# Fitting a helical minibinder to the strands and loops of a Streptomycetaceae cell division protein

The site on this cell division protein from Streptomycetaceae poses a problem of mixed chemistry. Its strands present aliphatic and aromatic side chains, while the neighbouring loops carry charges and histidines. A binder has to cover the nonpolar surface while leaving the polar groups either water or a suitable partner.

Target sequence: MRRAHLTFAATYWVAKRLPVMISCELSYSERDPYAVTLILDSEGEHPVRWVFSRELLADGLTGSAGEGDVSVWPENAGVGEWFLWLEVGRAPHTALFEMVAEPITTWLLDTYRLVPEGYEGARMEWDRMTHLME

Starting minibinder, 81 residues: RNVNLRNDQMAEVIREVARKHLRPDSAREVAAFIDREGTSTDAIRRAVDLVAELAAQQPPTPLMDPAFSIFFKAMERQLAQ

This is the structural model for those sequences.
Amino acid sequence: MRRAHLTFAATYWVAKRLPVMISCELSYSERDPYAVTLILDSEGEHPVRWVFSRELLADGLTGSAGEGDVSVWPENAGVGEWFLWLEVGRAPHTALFEMVAEPITTWLLDTYRLVPEGYEGARMEWDRMTHLME
Amino acid sequence: RNVNLRNDQMAEVIREVARKHLRPDSAREVAAFIDREGTSTDAIRRAVDLVAELAAQQPPTPLMDPAFSIFFKAMERQLAQ
């Protein structure tokens, strides 16, 4: 079973004047080809797991995108560098995170090498058939 | 880390964290406490304690625990300076 994993640093904007650096993790598995898993504050006392669509993350790298309690949008930092913003939760109880976009983009491309866009359904059928043959 | 906040800036942070993560009546109570007591170091310390008390009176959410854990540690550091 193939997976893609990324560990990265993000800024958690606890308040406008209180940015805090945290460790985060992104993971993707062929067994759940439509979804990505994000672990916020992965090395902290209270890591938080969010599951959302791979398409949402891909769309959020190029423009504003939202799905349920997750919003993602890019920001040009100048000189060819981009940040990715992630907001999770329901207003007024939301959390805002900022991260460098390039590692996320690179990792996301790796997930599309595992399961190409449009092939998620076929992958799930293959997994279902394999499970039945056990 | 290298974030150094004046007491009035700490009060702004406390109000914002309360608005984001406490229920509305609790957030208003924190704001009213700060309006009434001012921003001396003792008042700020007591406001942080009030946030902790009010947070314990409401059901936890996945975002509340990491937010408050990080917030309380950051305020402890600021107040120790």

All structures and binding effects described here are computed, not measured. Each round makes one or more replacements in the template, meaning the best design so far, and is judged against it.

## Around the target's R17 and L18

Round 1 makes L5→F in a binder loop, where leucine only grazes the target's R17. Predicted affinity decreases, and leucine stays. The phenylalanine ring does lie against R17, so the contacts alone do not explain the loss. Placing a bulky ring in this loop may cost more than the contact returns.

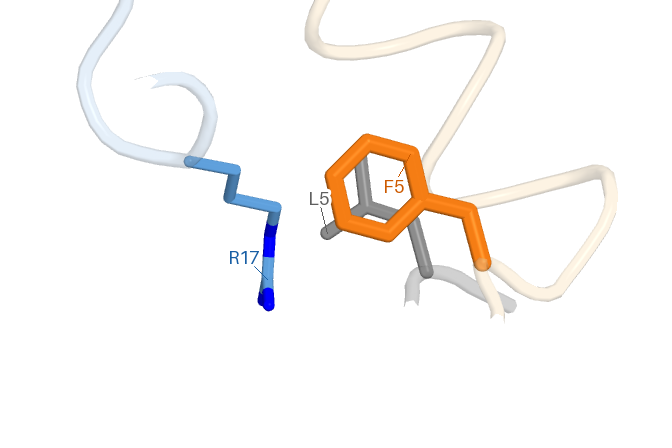
L5→F beside the target's R17, with the old side chain in gray, the new one in orange and the target in blue. Here and below, any dashes link polar atoms that lie close in one sampled model; the text counts only contacts that most of the models share.

Round 2 combines Q9→D in helix 1 with I70→M and A74→L in helix 4. In the template, Q9 rests on the target's R17, I70 on its Y12 and V20, and A74 on its L18. The result is a large predicted loss, and the set is dropped. The variant cannot be placed reliably on the target, so its contacts are unknown. Crowding by the longer helix 4 side chains is plausible, but no single replacement can be blamed.

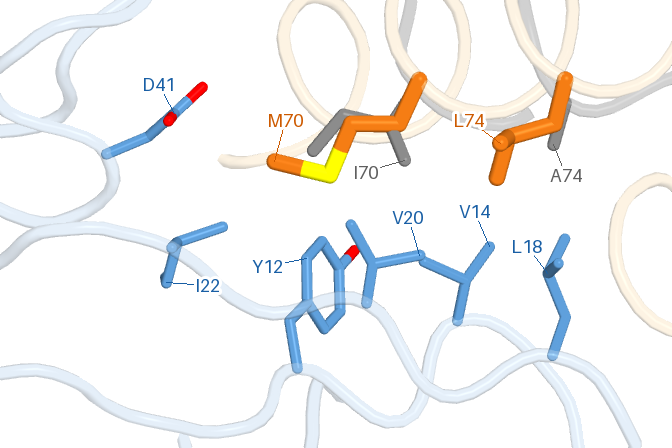
I70→M and A74→L with the target's Y12, V14, L18, V20, I22 and D41.

## The surfaces at the target's V48 and H93

Round 3 tries P66→V in helix 4, where proline sits against the target's H46 and V48. This variant is a better predicted binder and becomes the template. Valine keeps the V48 contact and meets the target's D41 in place of H46. Its branched side chain may fit this surface better, at least in the present background.

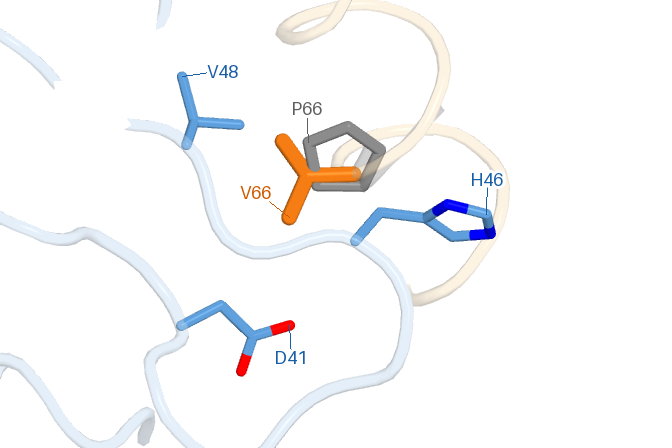
P66→V among the target's D41, H46 and V48.

Round 4 brings R1→H, H21→W and P24→E. The binder's R1 brushes the target's P19 and M21, its H21 makes only marginal contact with Y12, H93 and T94, and its P24 has no lasting contact. Predicted affinity increases greatly, and all three replacements enter the template.

The new W21 lies against the target's H93, T94 and A95, and the binder's neighbouring K20 gains a hydrogen bond to the T94 backbone. H1 remains peripheral, and E24 stays off the interface. Tryptophan is the likeliest contributor, because its broad ring can cover surface that histidine hardly reaches, but this round does not separate the three.

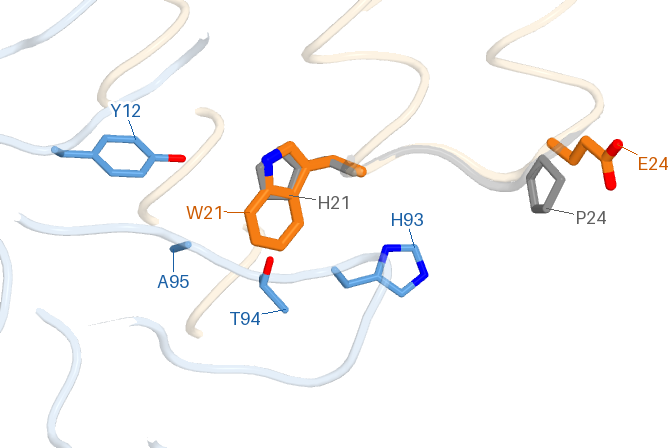
H21→W and P24→E, shown with the target's Y12, H93, T94 and A95.

## The target's K16 loop and V48 strand

Round 5 tests L5→D, E16→S and P62→I. L5 lightly touches the target's R17 and L18, E16 rests on A15 and hydrogen bonds to the backbone of the target's K16, and P62 sits on V48. The variant is far inferior by the score and is set aside.

The binder shifts on the target. D5 has no persistent contact, S16 lies against R17 and bonds to the K16 and R17 backbone, and I62 still meets V48. The binder's V13 and V17 find new packing, but its V3 leaves P19, its Q9 leaves R17, and its E12 loses a salt bridge to R17. The new contacts apparently fail to compensate, although which replacement drives the shift is unclear.

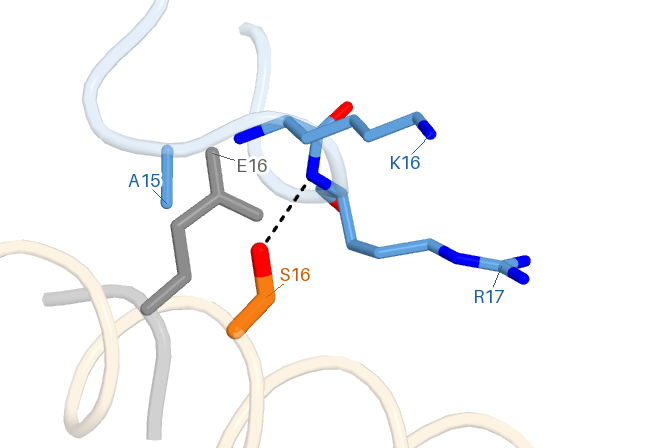
E16→S next to the target's A15, K16 and R17.

Round 6 restores proline with V66→P, where valine touches the target's D41 and V48. Predicted affinity is essentially unchanged, so valine stays. Proline returns to H46 and V48, while the binder's W21 and L63 lose contact with A95 and its P62 loses V48. These contacts do not explain the tie. Read alongside round 3, the result suggests that valine's advantage depends on the rest of the binder.

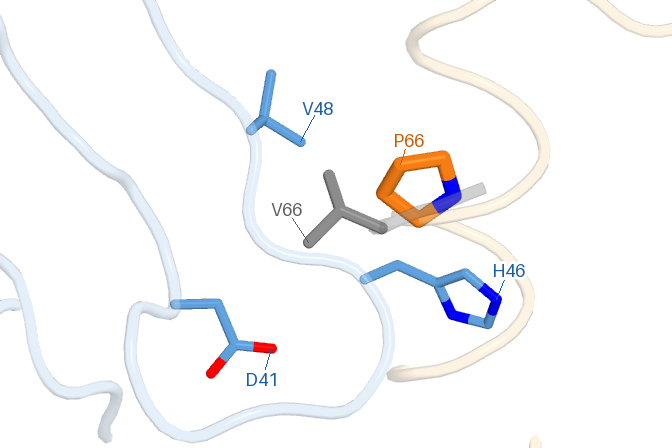
V66→P with the target's D41, H46 and V48.

## Helix 4 beside the target's L18

Round 7 makes M75→Q at a methionine that only skims the target's L18. The outcome is a predicted loss, and methionine is retained. Glutamine skims L18 in turn, while the binder's A67 gains contact with Y12 and its W21 loses A95. That last change also occurs in round 6 without harm, so it is a weak explanation. Methionine may instead support the binder's own packing in a way that a polar amide cannot.

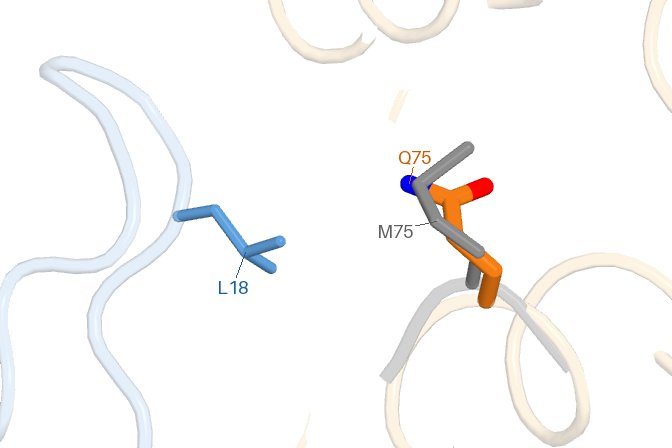
M75→Q near the target's L18.

Round 8 moves one helical turn along to Q78→V, another position at the fringe of the target's L18. The variant is level with the template by the score and is not adopted. Valine is just as peripheral, although the binder's V66 picks up H46. A more hydrophobic side chain probably offers little where there is so little surface to bury.

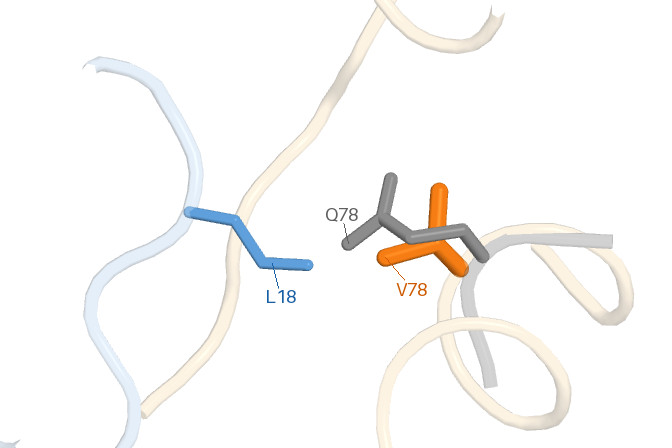
Q78→V near the target's L18.

## The binder's N-terminus and the target's strand face

Round 9 combines H1→R, Q9→E and T41→D. H1 grazes the target's P19 and M21, Q9 leans on R17, and T41 in helix 3 has no stable target contact. There is no clear predicted gain or loss, and the template stands.

R1 now lies against the target's W13 and P19 and forms a salt bridge with its E98, while E9 keeps the R17 contact and adds a salt bridge there. A likely reason for the tie is that surface ion pairs recover little more than the cost of shedding water and immobilizing flexible side chains.

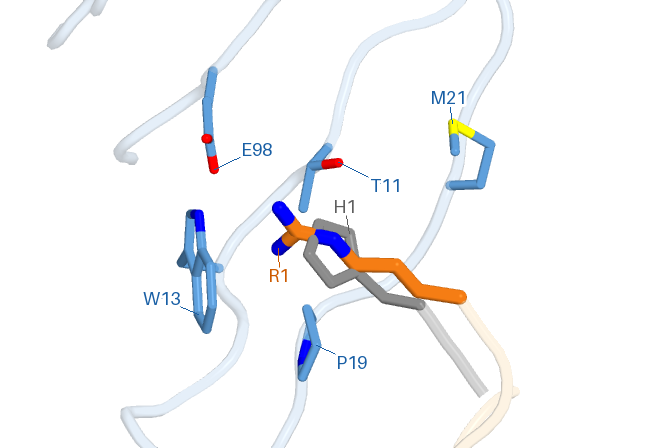
H1→R with the target's T11, W13, P19, M21 and E98.

Round 10 shortens a side chain with I70→V. In the current template, isoleucine contacts the target's Y12, V20, I22 and D41. Predicted affinity holds steady, and isoleucine remains. Valine keeps Y12 and V20 and exchanges I22 and D41 for V14, while the binder's W21 loses A95. This patch seems to accept either β-branched hydrophobic residue.

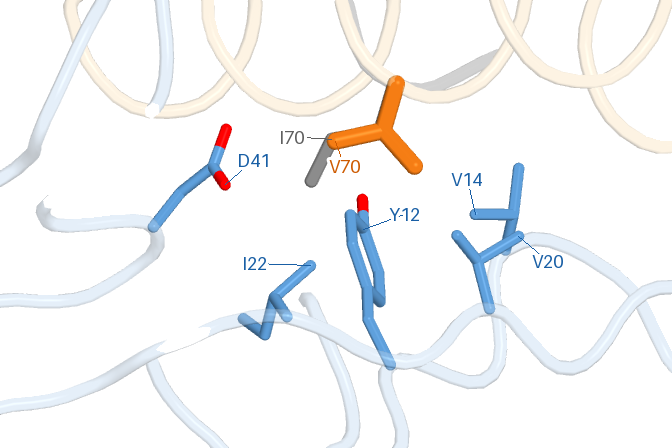
I70→V against the target's Y12, V14, V20, I22 and D41.

Round 11 groups H1→R, K20→S and L63→E. H1 sits at the edge of the target's P19 and M21. K20 hydrogen bonds through its backbone to H93 and also bonds to the T94 backbone, and L63 nestles against W50, V88 and A95. The variant is a far poorer predicted binder and is discarded.

R1 again reaches P19 and E98, S20 keeps only the H93 bond, and E63 retains only W50. The binder's E16, A67 and I70 gain packing, and its V66 loses D41. Since R1 is tolerated in round 9, suspicion falls on the other two replacements. A carboxylate is costly to bury on a nonpolar patch, and the missing T94 bond may add to the penalty.

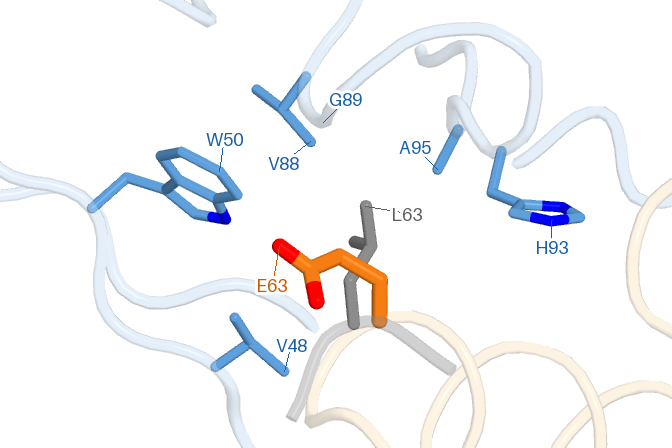
L63→E among the target's V48, W50, V88, G89, H93 and A95.

## From the target's Y12 strand to R17

Round 12 introduces E12→Q, A67→K and F71→M. The binder's E12 forms a salt bridge with R17, its A67 just reaches the target's Y12, and its F71 rests on V14. Predicted affinity decreases sharply, so none of these is kept.

Q12 hardly touches R17. K67 lies along Y12 and hydrogen bonds to it and to the V14 backbone, M71 contacts V14 and L18, and the binder's I70 gains V14. In helix 1, however, V13 loses L18, and E16 loses both A15 and its bond to the K16 backbone. The lost charge pair, the long lysine or the missing ring could each be loosening the fit.

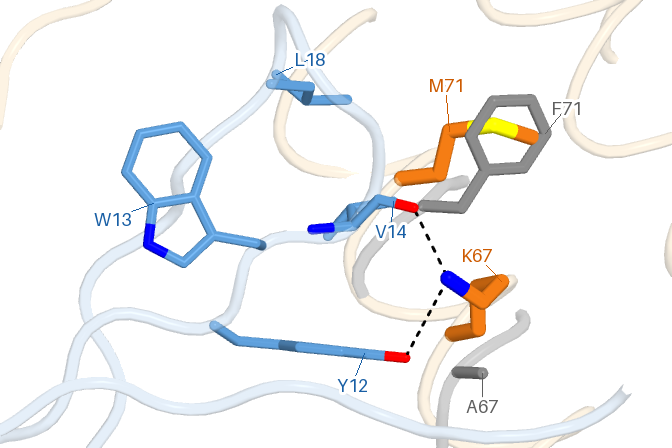
A67→K and F71→M with the target's Y12, W13, V14 and L18.

Round 13 applies Q9→G, removing a side chain that lies against the target's R17. By the score the two designs are comparable, and glutamine stays. Glycine makes almost no contact with R17, which suggests that this packing contributes little.

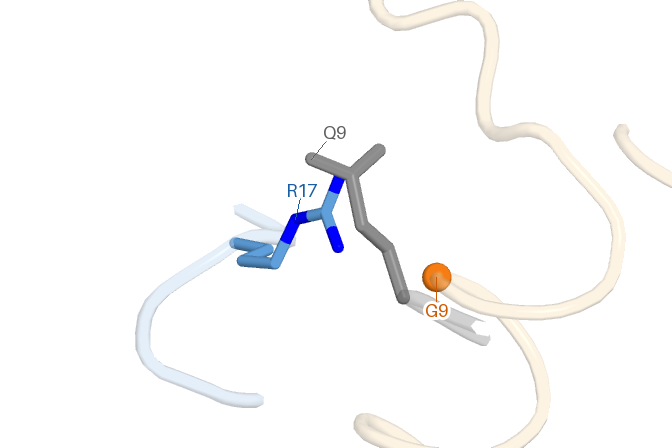
Q9→G beside the target's R17.

Round 14 joins H1→R, Q9→D and I70→V. H1 brushes the target's P19 and M21, Q9 meets R17, and I70 covers Y12, V20, I22 and D41. Predicted affinity scarcely moves, leaving the template in place.

R1 contacts W13 and P19 and pairs with E98, D9 rests on R17 and pairs with it, and V70 sits on Y12, V14 and V20. The binder's L5 and V13 also reach R17, while its W21 loses A95. Extra salt bridges again seem to add little. Because D9 is tolerated here, the helix 4 replacements become the stronger suspects in round 2, though the backgrounds differ.

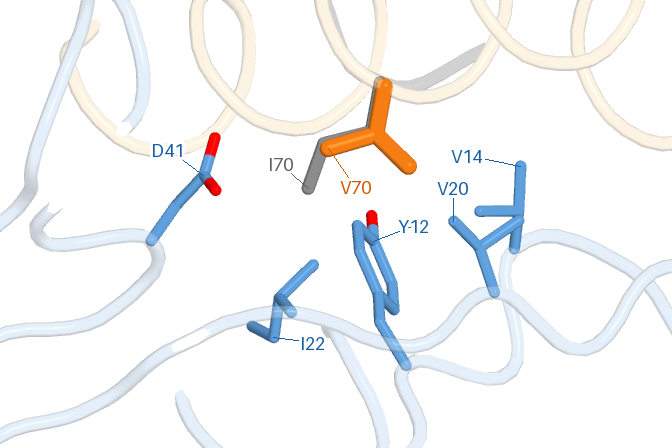
I70→V, shown with the target's Y12, V14, V20, I22 and D41.

## The charged flank of helix 4

Round 15 lengthens an acidic side chain with D65→E, where aspartate lies against the target's H46. The variant is an equivalent predicted binder and is not carried forward. Glutamate makes the same contact, so the exact reach of the acid appears unimportant.

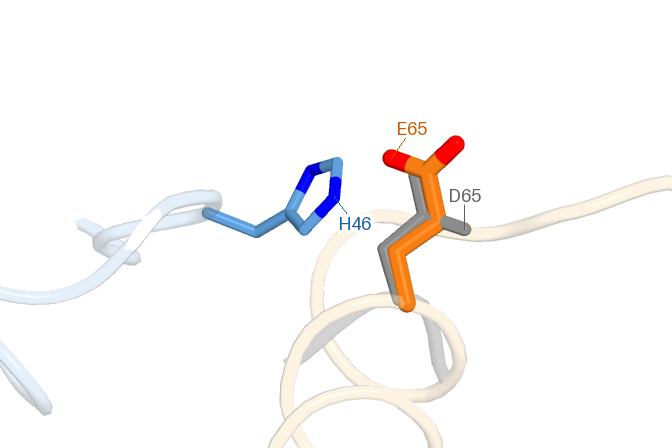
D65→E next to the target's H46.

Round 16 reverses a charge with R77→D, at an arginine in glancing contact with the target's V20. The predicted effect is negligible, and arginine is kept. Aspartate has no sustained contact with the target, which fits a position that contributes little to the interface.

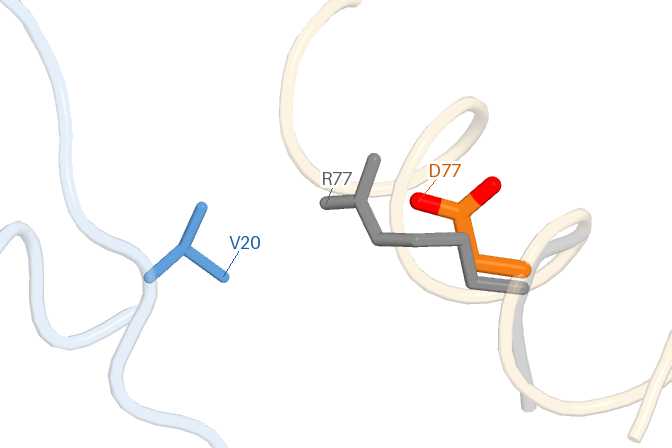
R77→D near the target's V20.

## The whole interface

The best design overall is the template from round 4, carrying R1→H, H21→W, P24→E and P66→V. It is far superior to the start by the score, and its interface is modelled with confidence.

Final sequence: HNVNLRNDQMAEVIREVARKWLREDSAREVAAFIDREGTSTDAIRRAVDLVAELAAQQPPTPLMDVAFSIFFKAMERQLAQ

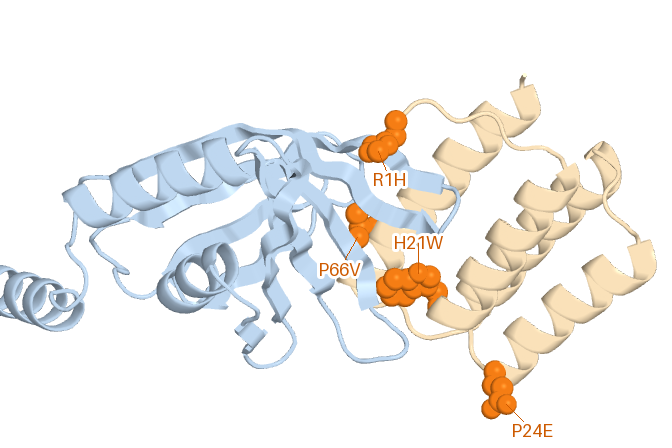
The final complex, with the target in pale blue, the binder in pale orange and the side chains that differ from the start as orange spheres.

The predictions favor a binder that engages this target with both helix 1 and helix 4. On helix 1, they favor a large aromatic at 21 against the target's H93, T94 and A95, with K20 bonding to the T94 backbone. They also favor keeping E12 paired with the target's R17, V13 on A15 and L18, and E16 bonded to the K16 backbone. These preferences are inferred from contacts and grouped replacements.

On helix 4, the predictions favor nonpolar side chains matched to the target's surface: leucine at 63 on W50, V88 and A95, isoleucine or valine at 70 on Y12 and V20, and valine at 66 on V48, although proline ties with it in the final background. The best design also keeps F71, M75 and small residues at 67 and 74.

Binder positions 1, 9, 65, 77 and 78 tolerate the alternatives tried, and added salt bridges at 1 and 9 bring no evident predicted gain. Single replacements argue against phenylalanine at 5 and glutamine at 75. With less certainty, the grouped ones argue against a charge at 63, bulk at 67 or 74, and changes that unseat helix 1 from the target's K16 and R17 loop.